Researcher: The target is a major paralogous domain-containing protein from an unclassified Fibrobacter, possibly just one domain of it: MRSATALPLMCKIMAPLGAPFYIFQYMKSLIQILFLSASLLLAQNIDESVIGGSKNLTLDDALCKGCEILRYDSTDSTSCESCADYVSCNQDGDIVTYSSGPMGSWTNVESVVVSKGDARSLPKCKLRFSSNLKLRLGMTKSEVLKTGLYFRRTSDKTWEWMSWSRLEGSPDEAGNDWHEWQGRTLEFCNEKLCSFGYWCSVFDSGPSDAEIKEFSKP

The starting minibinder is: DDDPLPRSRRLDDGYRALIKFERLPDGWRVKTAVKEPGARRPGDYVAVFEYRYDDETGELELVRSDSPGLTEEQKERVRELTREVVEELERE

The predicted pose of the binder on its target:
Amino acid sequence: MRSATALPLMCKIMAPLGAPFYIFQYMKSLIQILFLSASLLLAQNIDESVIGGSKNLTLDDALCKGCEILRYDSTDSTSCESCADYVSCNQDGDIVTYSSGPMGSWTNVESVVVSKGDARSLPKCKLRFSSNLKLRLGMTKSEVLKTGLYFRRTSDKTWEWMSWSRLEGSPDEAGNDWHEWQGRTLEFCNEKLCSFGYWCSVFDSGPSDAEIKEFSKP
Amino acid sequence: DDDPLPRSRRLDDGYRALIKFERLPDGWRVKTAVKEPGARRPGDYVAVFEYRYDDETGELELVRSDSPGLTEEQKERVRELTREVVEELERE
Repeated sequence: MRSATALPLMCKIMAPLGAPFYIFQYMKSLIQILFLSASLLLAQNIDESVIGGSKNLTLDDALCKGCEILRYDSTDSTSCESCADYVSCNQDGDIVTYSSGPMGSWTNVESVVVSKGDARSLPKCKLRFSSNLKLRLGMTKSEVLKTGLYFRRTSDKTWEWMSWSRLEGSPDEAGNDWHEWQGRTLEFCNEKLCSFGYWCSVFDSGPSDAEIKEFSKP
Repeated sequence: DDDPLPRSRRLDDGYRALIKFERLPDGWRVKTAVKEPGARRPGDYVAVFEYRYDDETGELELVRSDSPGLTEEQKERVRELTREVVEELERE
């Protein structure tokens, strides 16, 4: 029996936190209050590197003032859509949704989606998400292709990219070939990017030979 | 993260269950996702079940689910398999 499995996750990137406070030489409480106020007003900047069940970002971290953690319930009390919890908020007119995912931690964010919609009814986001591929709503397909990633065209409106990393110690004793997967799903409305998302999750199998051939071009 | 690693088990007819855990003070939260034969990626689930396991009673309570593609017999098999795996985990 394996006593420890190291999870060398491609999604594990520690964003540096902290800022130089070179004006802290001032001893007045007013300056201290202004810094605390400014810190409370500044959104924490994040990208895809902190998304994943093994990362430290939680739904509570995304929970803005006036936001709530929601779940999809259908017509009965035991129904859920994928049994995911989520927070949606307004980022500069965009809807940003952070989700725990169906098989993620109940508290950790496993996906983020930026989408068009009526964001005016949503509270302002606590976190500021900026894609590390510089994806933005309204991009044309040609602009998206400049990211250099290969996207499978699942349909006229939906493009997918995915990547994986085999976890150390796989396959396990039962033969499960554990991988960490990550992916991006893009949706186009009237030939313009109207939604893009990133997800990162662990799964008990790896890519097929066809998937390796299709997606393994850096 | 102090939670146990996910477990994967066979179900009938080539279906598989992926089972994840979160430790609570008095038990576990458990999610079991079911995939069809040949499914390889996260999100290719035909069902997801969320349970609460109580250390004191040993009961596994269904909290919520999304399982329109499964028969009642399959749902019961998923519950039984989930209980077996939680009990194995408790013995570790």

What is the site like?

Modeller: The binder's strands cover target M103, W106, W178 and F203, beside acidic D204. A binder loop reaches target W181, W199 and E211, while strand 5 lies near target R71, C80 and D85. All structures and outcomes here are computed, with no experiment to confirm them.

Researcher: What does S8N/F21M/A33D do to the starting design, our parent sequence?

Modeller: Predicted affinity falls sharply, and the binder has no reliable placement. In strand 1, S8 hydrogen-bonds to target D204; in strand 2, F21 grazes target W106; in strand 3, A33 meets target M103. Aspartate beside that methionine may be costly, but the edits are not separated.

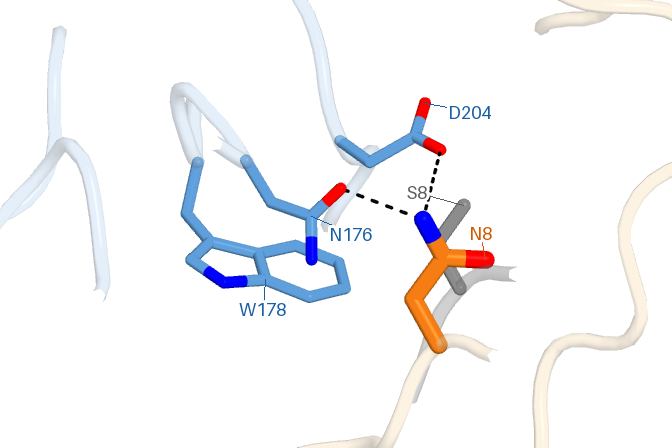
S8N is shown near target N176, W178 and D204, with the old side chain gray, the new one orange and target residues blue. These views use one predicted model apiece and draw its polar contacts as dashes; only those that persist from model to model count as bonds in the text.

Researcher: And K31R alone?

Modeller: It is predicted to diminish binding. This strand 3 lysine hydrogen-bonds to the target backbone at C83 and P102. Arginine rests against target P102 and W106 without those bonds, and the binder shifts. Its broader tip probably fits the space less well.

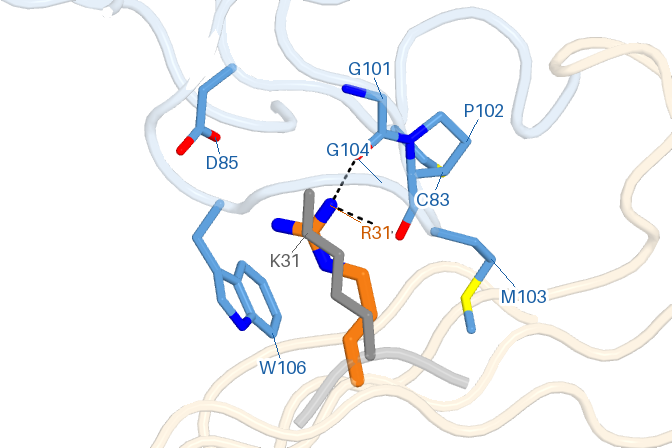
K31R is shown with target C83, P102, M103 and W106.

Researcher: What about K20W/K31W/R41F?

Modeller: Predicted affinity drops steeply, leaving no dependable model of the complex. Binder K20, in strand 2, and K31 both donate hydrogen bonds to the target backbone, while loop residue R41 pairs with target E211. Bulky aromatics may crowd the interface while giving up those polar links.

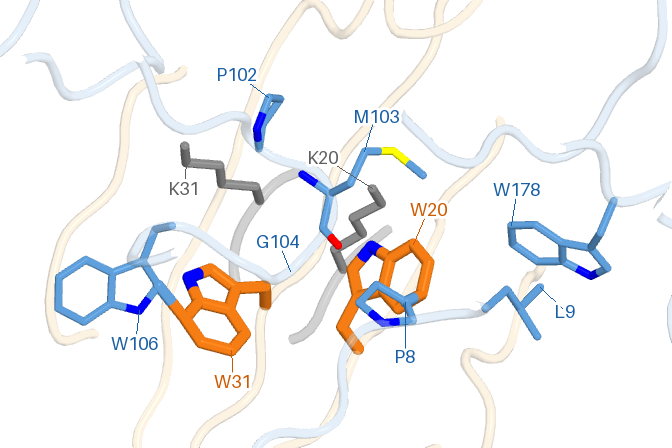
K20W/K31W is shown with target P102, M103 and W106.

Researcher: How does P6D fare?

Modeller: Predicted binding is about unchanged. Proline and aspartate both lie against target W178 from strand 1, so the proline ring seems dispensable.

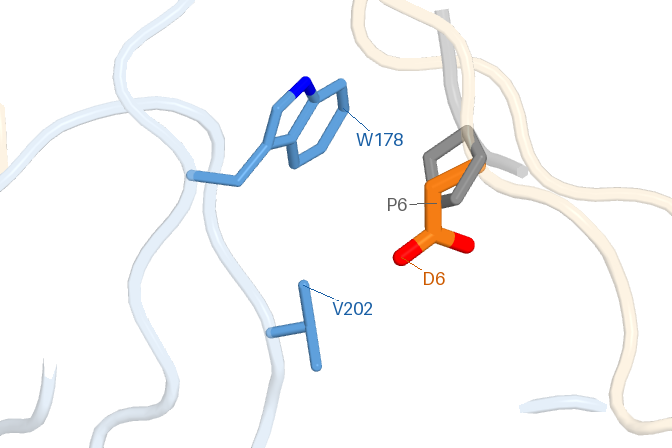
P6D is shown beside target W178 and V202.

Researcher: The next step is L5Y/K35A/R41I.

Modeller: Predicted affinity falls, and the binder's position becomes uncertain. L5 in strand 1 hardly meets the target, but K35 in strand 3 and R41 form salt bridges with target D204 and E211, respectively. Neither replacement can pair with an acid, which may explain the loss.

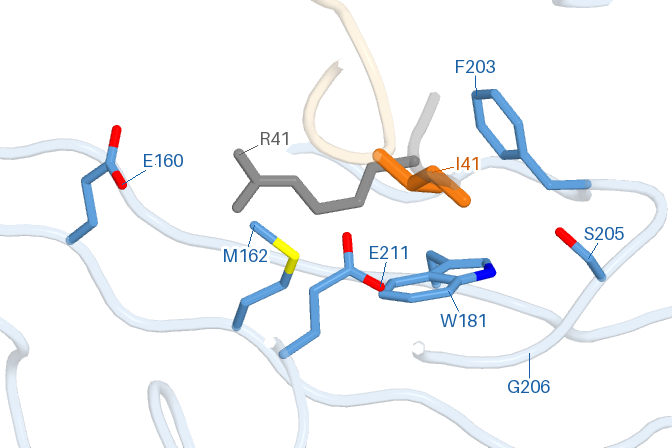
R41I is shown with target M162, W181 and E211.

Researcher: What happens with L18F/E22L/R40S?

Modeller: These edits are predicted to diminish binding, with no trustworthy arrangement emerging. In strand 2, L18 nestles among target M103, W178 and F203, and E22 touches target W106. Loop residue R40 bonds to target E211 and the backbone of G206 and P207. Serine probably cannot reach that far, though any of the edits could contribute.

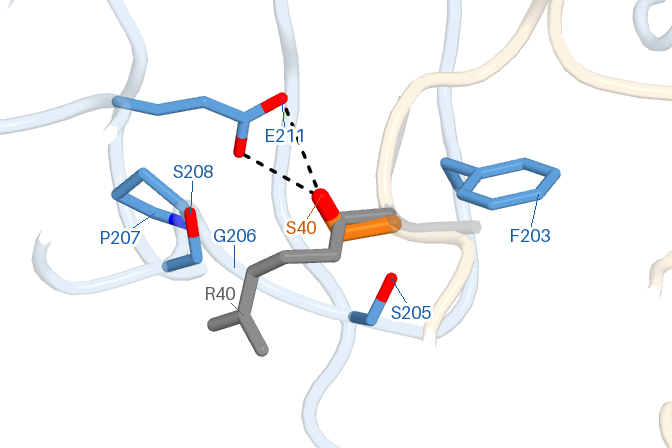
R40S is shown near target G206, P207 and E211.

Researcher: And E90R?

Modeller: Predicted affinity holds steady. Neither side chain at this helix position keeps contact with the target, so its charge appears to matter little.

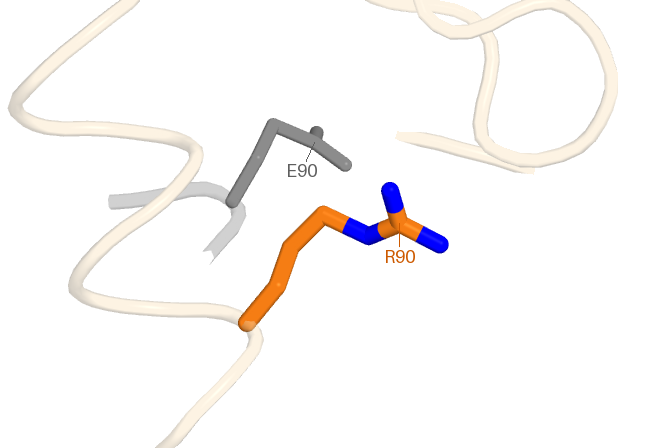
E90R is shown with no target residue close enough to draw.

Researcher: What of R40K/P42L/E50D?

Modeller: Predicted affinity declines, and the docking is unresolved. In the parent sequence, loop residue P42 sits among target W181, W199 and F203, and E50 in strand 4 hydrogen-bonds to target W106. Leucine could loosen the loop, while lysine and aspartate keep their predecessors' charges but alter reach.

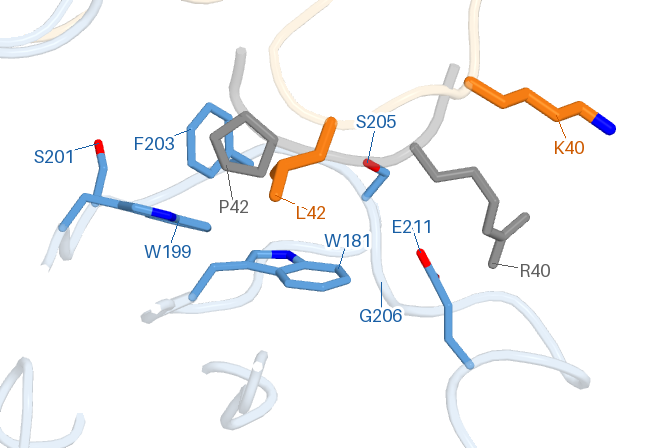
R40K/P42L is shown with target W181, W199, F203 and E211.

Researcher: How about P6R/K20L/D66N?

Modeller: Predicted affinity rises greatly, and this becomes the parent sequence. R6 keeps the contact with target W178 and extends to M103 and V202. L20 gives up a hydrogen bond but lies against target M103 and G104, plausibly a good setting for a nonpolar side chain. In strand 5, N66 trades target C80 and S82 for Y72 and C83. Elsewhere, binder S8 gains a backbone hydrogen bond to target N176, while binder K31 loses its bond to target P102. No single edit can take the credit.

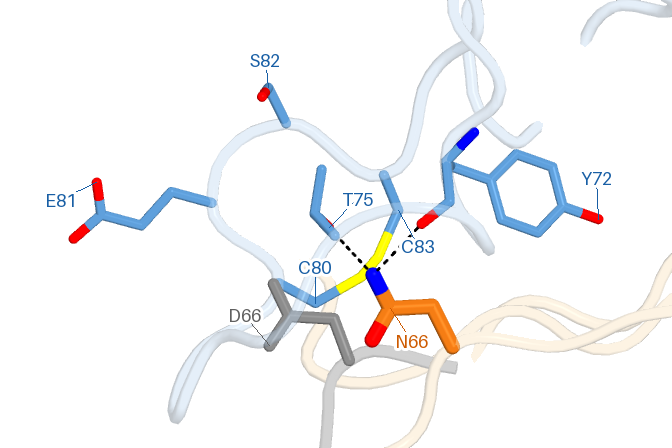
D66N is shown with target Y72, C80, S82 and C83.

Researcher: From there, what does R7Q/K31Q/E50Y do?

Modeller: It is predicted to diminish binding. Position 7 in strand 1 only brushes target W178 either way. K31 now bonds to the target backbone at G104, and Q31 adds bonds at P102 and W106. Y50 settles against target W106, which E50 now merely skims. These contacts do not explain the decline, though losing positive charge might matter.

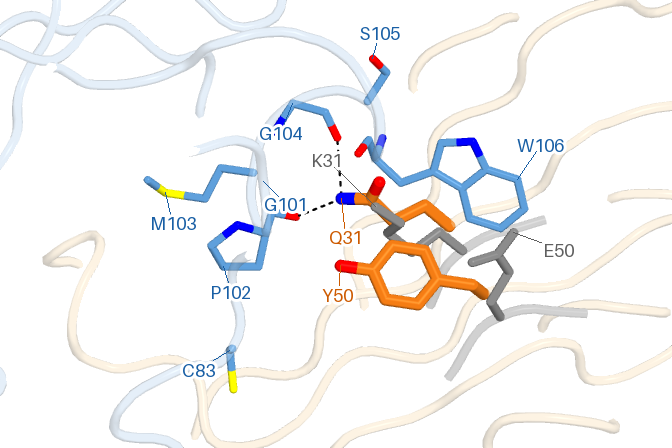
K31Q/E50Y is shown with target P102, G104, S105 and W106.

Researcher: And D1T/R7K/L18A?

Modeller: There is a large fall in predicted affinity. The binder's first residue has no lasting contact before or after, and K7, like R7, just grazes target W178. L18 spans target M103, F203 and D204, whereas alanine reaches only M103. A gap in that packing is the likeliest cause.

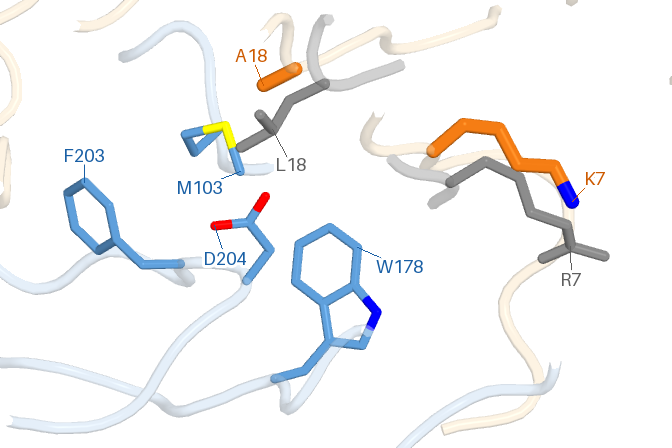
L18A/R7K is shown with target M103, W178, F203 and D204.

Researcher: What follows from R6E/R16Y/R64H?

Modeller: Predicted binding weakens severely, and no clear complex is modelled. R16 in strand 2 pairs with target D204, R64 in strand 5 pairs with target D85, and R6 lies along target W178. Losing the salt bridges may matter most, since an acid at position 6 is tolerated in the starting design.

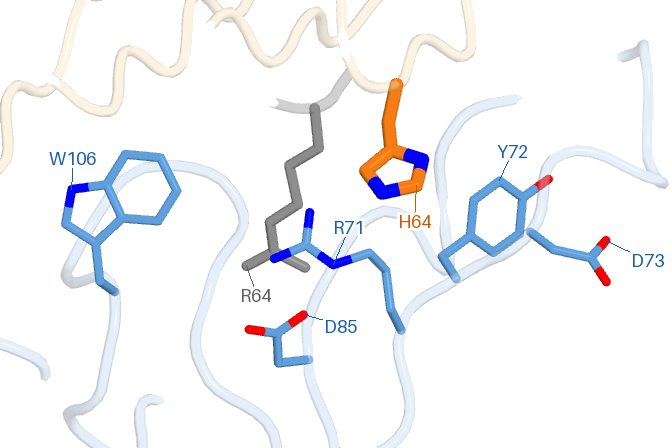
R64H is shown with target R71, Y72 and D85.

Researcher: What does P25E do?

Modeller: It leaves predicted affinity essentially level. This loop position has no stable target contact as either proline or glutamate.

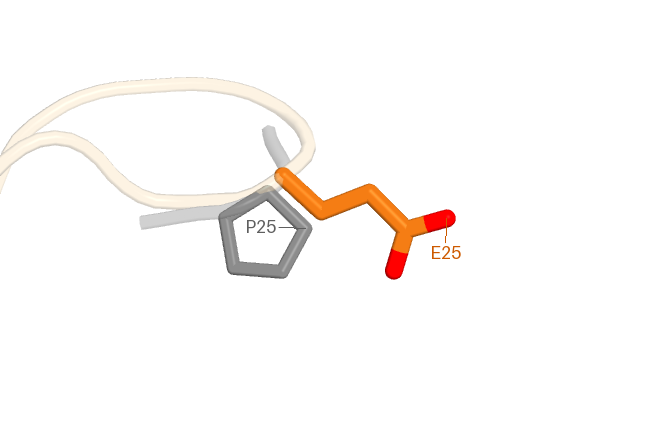
P25E is shown with no target residue within drawing range.

Researcher: And the step L18K/R64N/N66L?

Modeller: It is predicted to diminish binding strongly, and the binder cannot be placed with confidence. K18 would bring charge against target M103 and F203, N64 cannot form a salt bridge with target D85, and L66 removes a polar group beside target Y72. Each is a plausible cost.

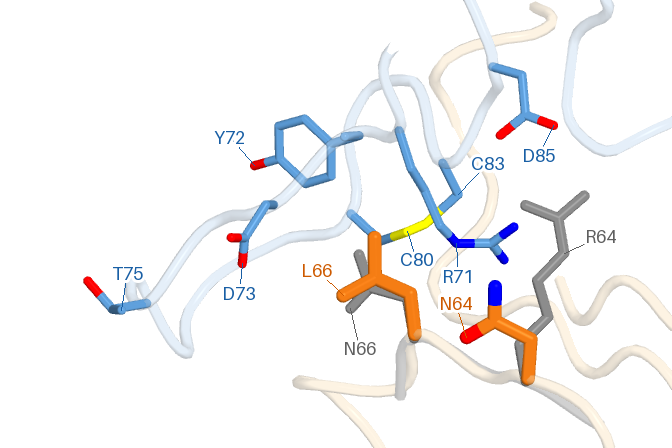
N66L/R64N is shown with target R71, Y72, C83 and D85.

Researcher: How does E36L fare?

Modeller: It is predicted to boost binding and joins the parent sequence. Neither residue at this loop position holds a target contact, so the contacts offer no explanation. Removing a negative charge might help indirectly against a site with several acids.

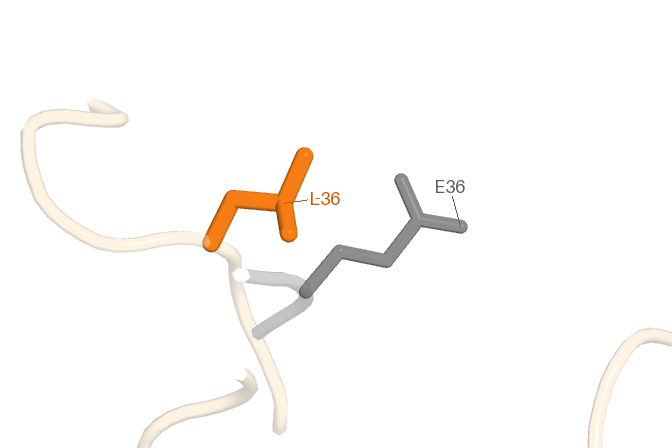
E36L is shown with no target residue near enough to include.

Researcher: What about R6P/A17L/A47G?

Modeller: Predicted affinity falls steeply. R6 here hydrogen-bonds to the backbone of target M103 and touches W178 and V202; proline retains only W178. Binder S8 and R16 also lose their bonds to target N176. Position 17 in strand 2 stays out of steady contact, and position 47 in strand 4 still only skims target C80 and C83. That points toward R6P without isolating it.

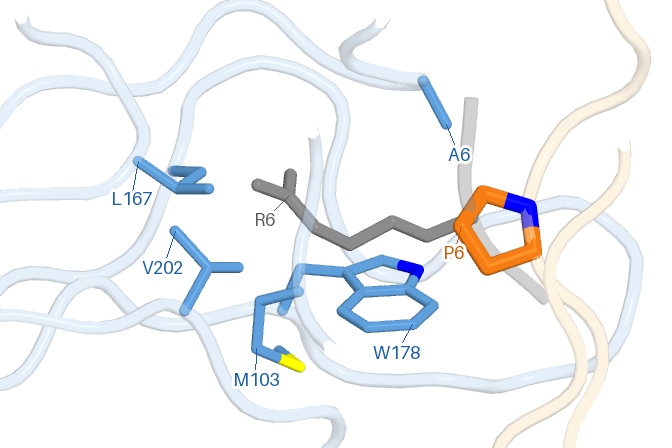
R6P is shown with target M103, W178 and V202.

Researcher: Which design is best overall?

Modeller: The one carrying P6R/K20L/E36L/D66N, with predicted affinity far above the start: DDDPLRRSRRLDDGYRALILFERLPDGWRVKTAVKLPGARRPGDYVAVFEYRYDDETGELELVRSNSPGLTEEQKERVRELTREVVEELERE

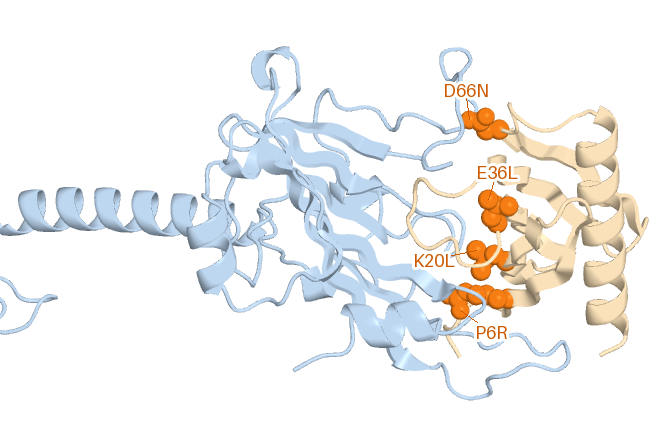
The whole final complex is shown with the target pale blue, the binder pale orange and side chains that differ from the start as orange spheres.

Researcher: What does this target want from a binder?

Modeller: The predictions favor a nonpolar center, with binder L18 against target M103, W178 and F203, and binder L20 along target M103 to W106. Around it they favor positive side chains: binder R16 and K35 for target D204, R40 for target E211, R41 for target E160, and R64 for target D85. They also favor arginine at 6 along target W178, serine at 8 bonding to target D204, proline at 42 against target W199, and asparagine at 66 beside target Y72.

Most of that is inferred from grouped edits. The isolated preferences are lysine over arginine at 31 and leucine over glutamate at 36, while the edits at 25 and 90 make little difference. The predictions argue against shrinking or charging position 18, placing tryptophans at 20 and 31, and stripping away the basic residues that meet the target's acids.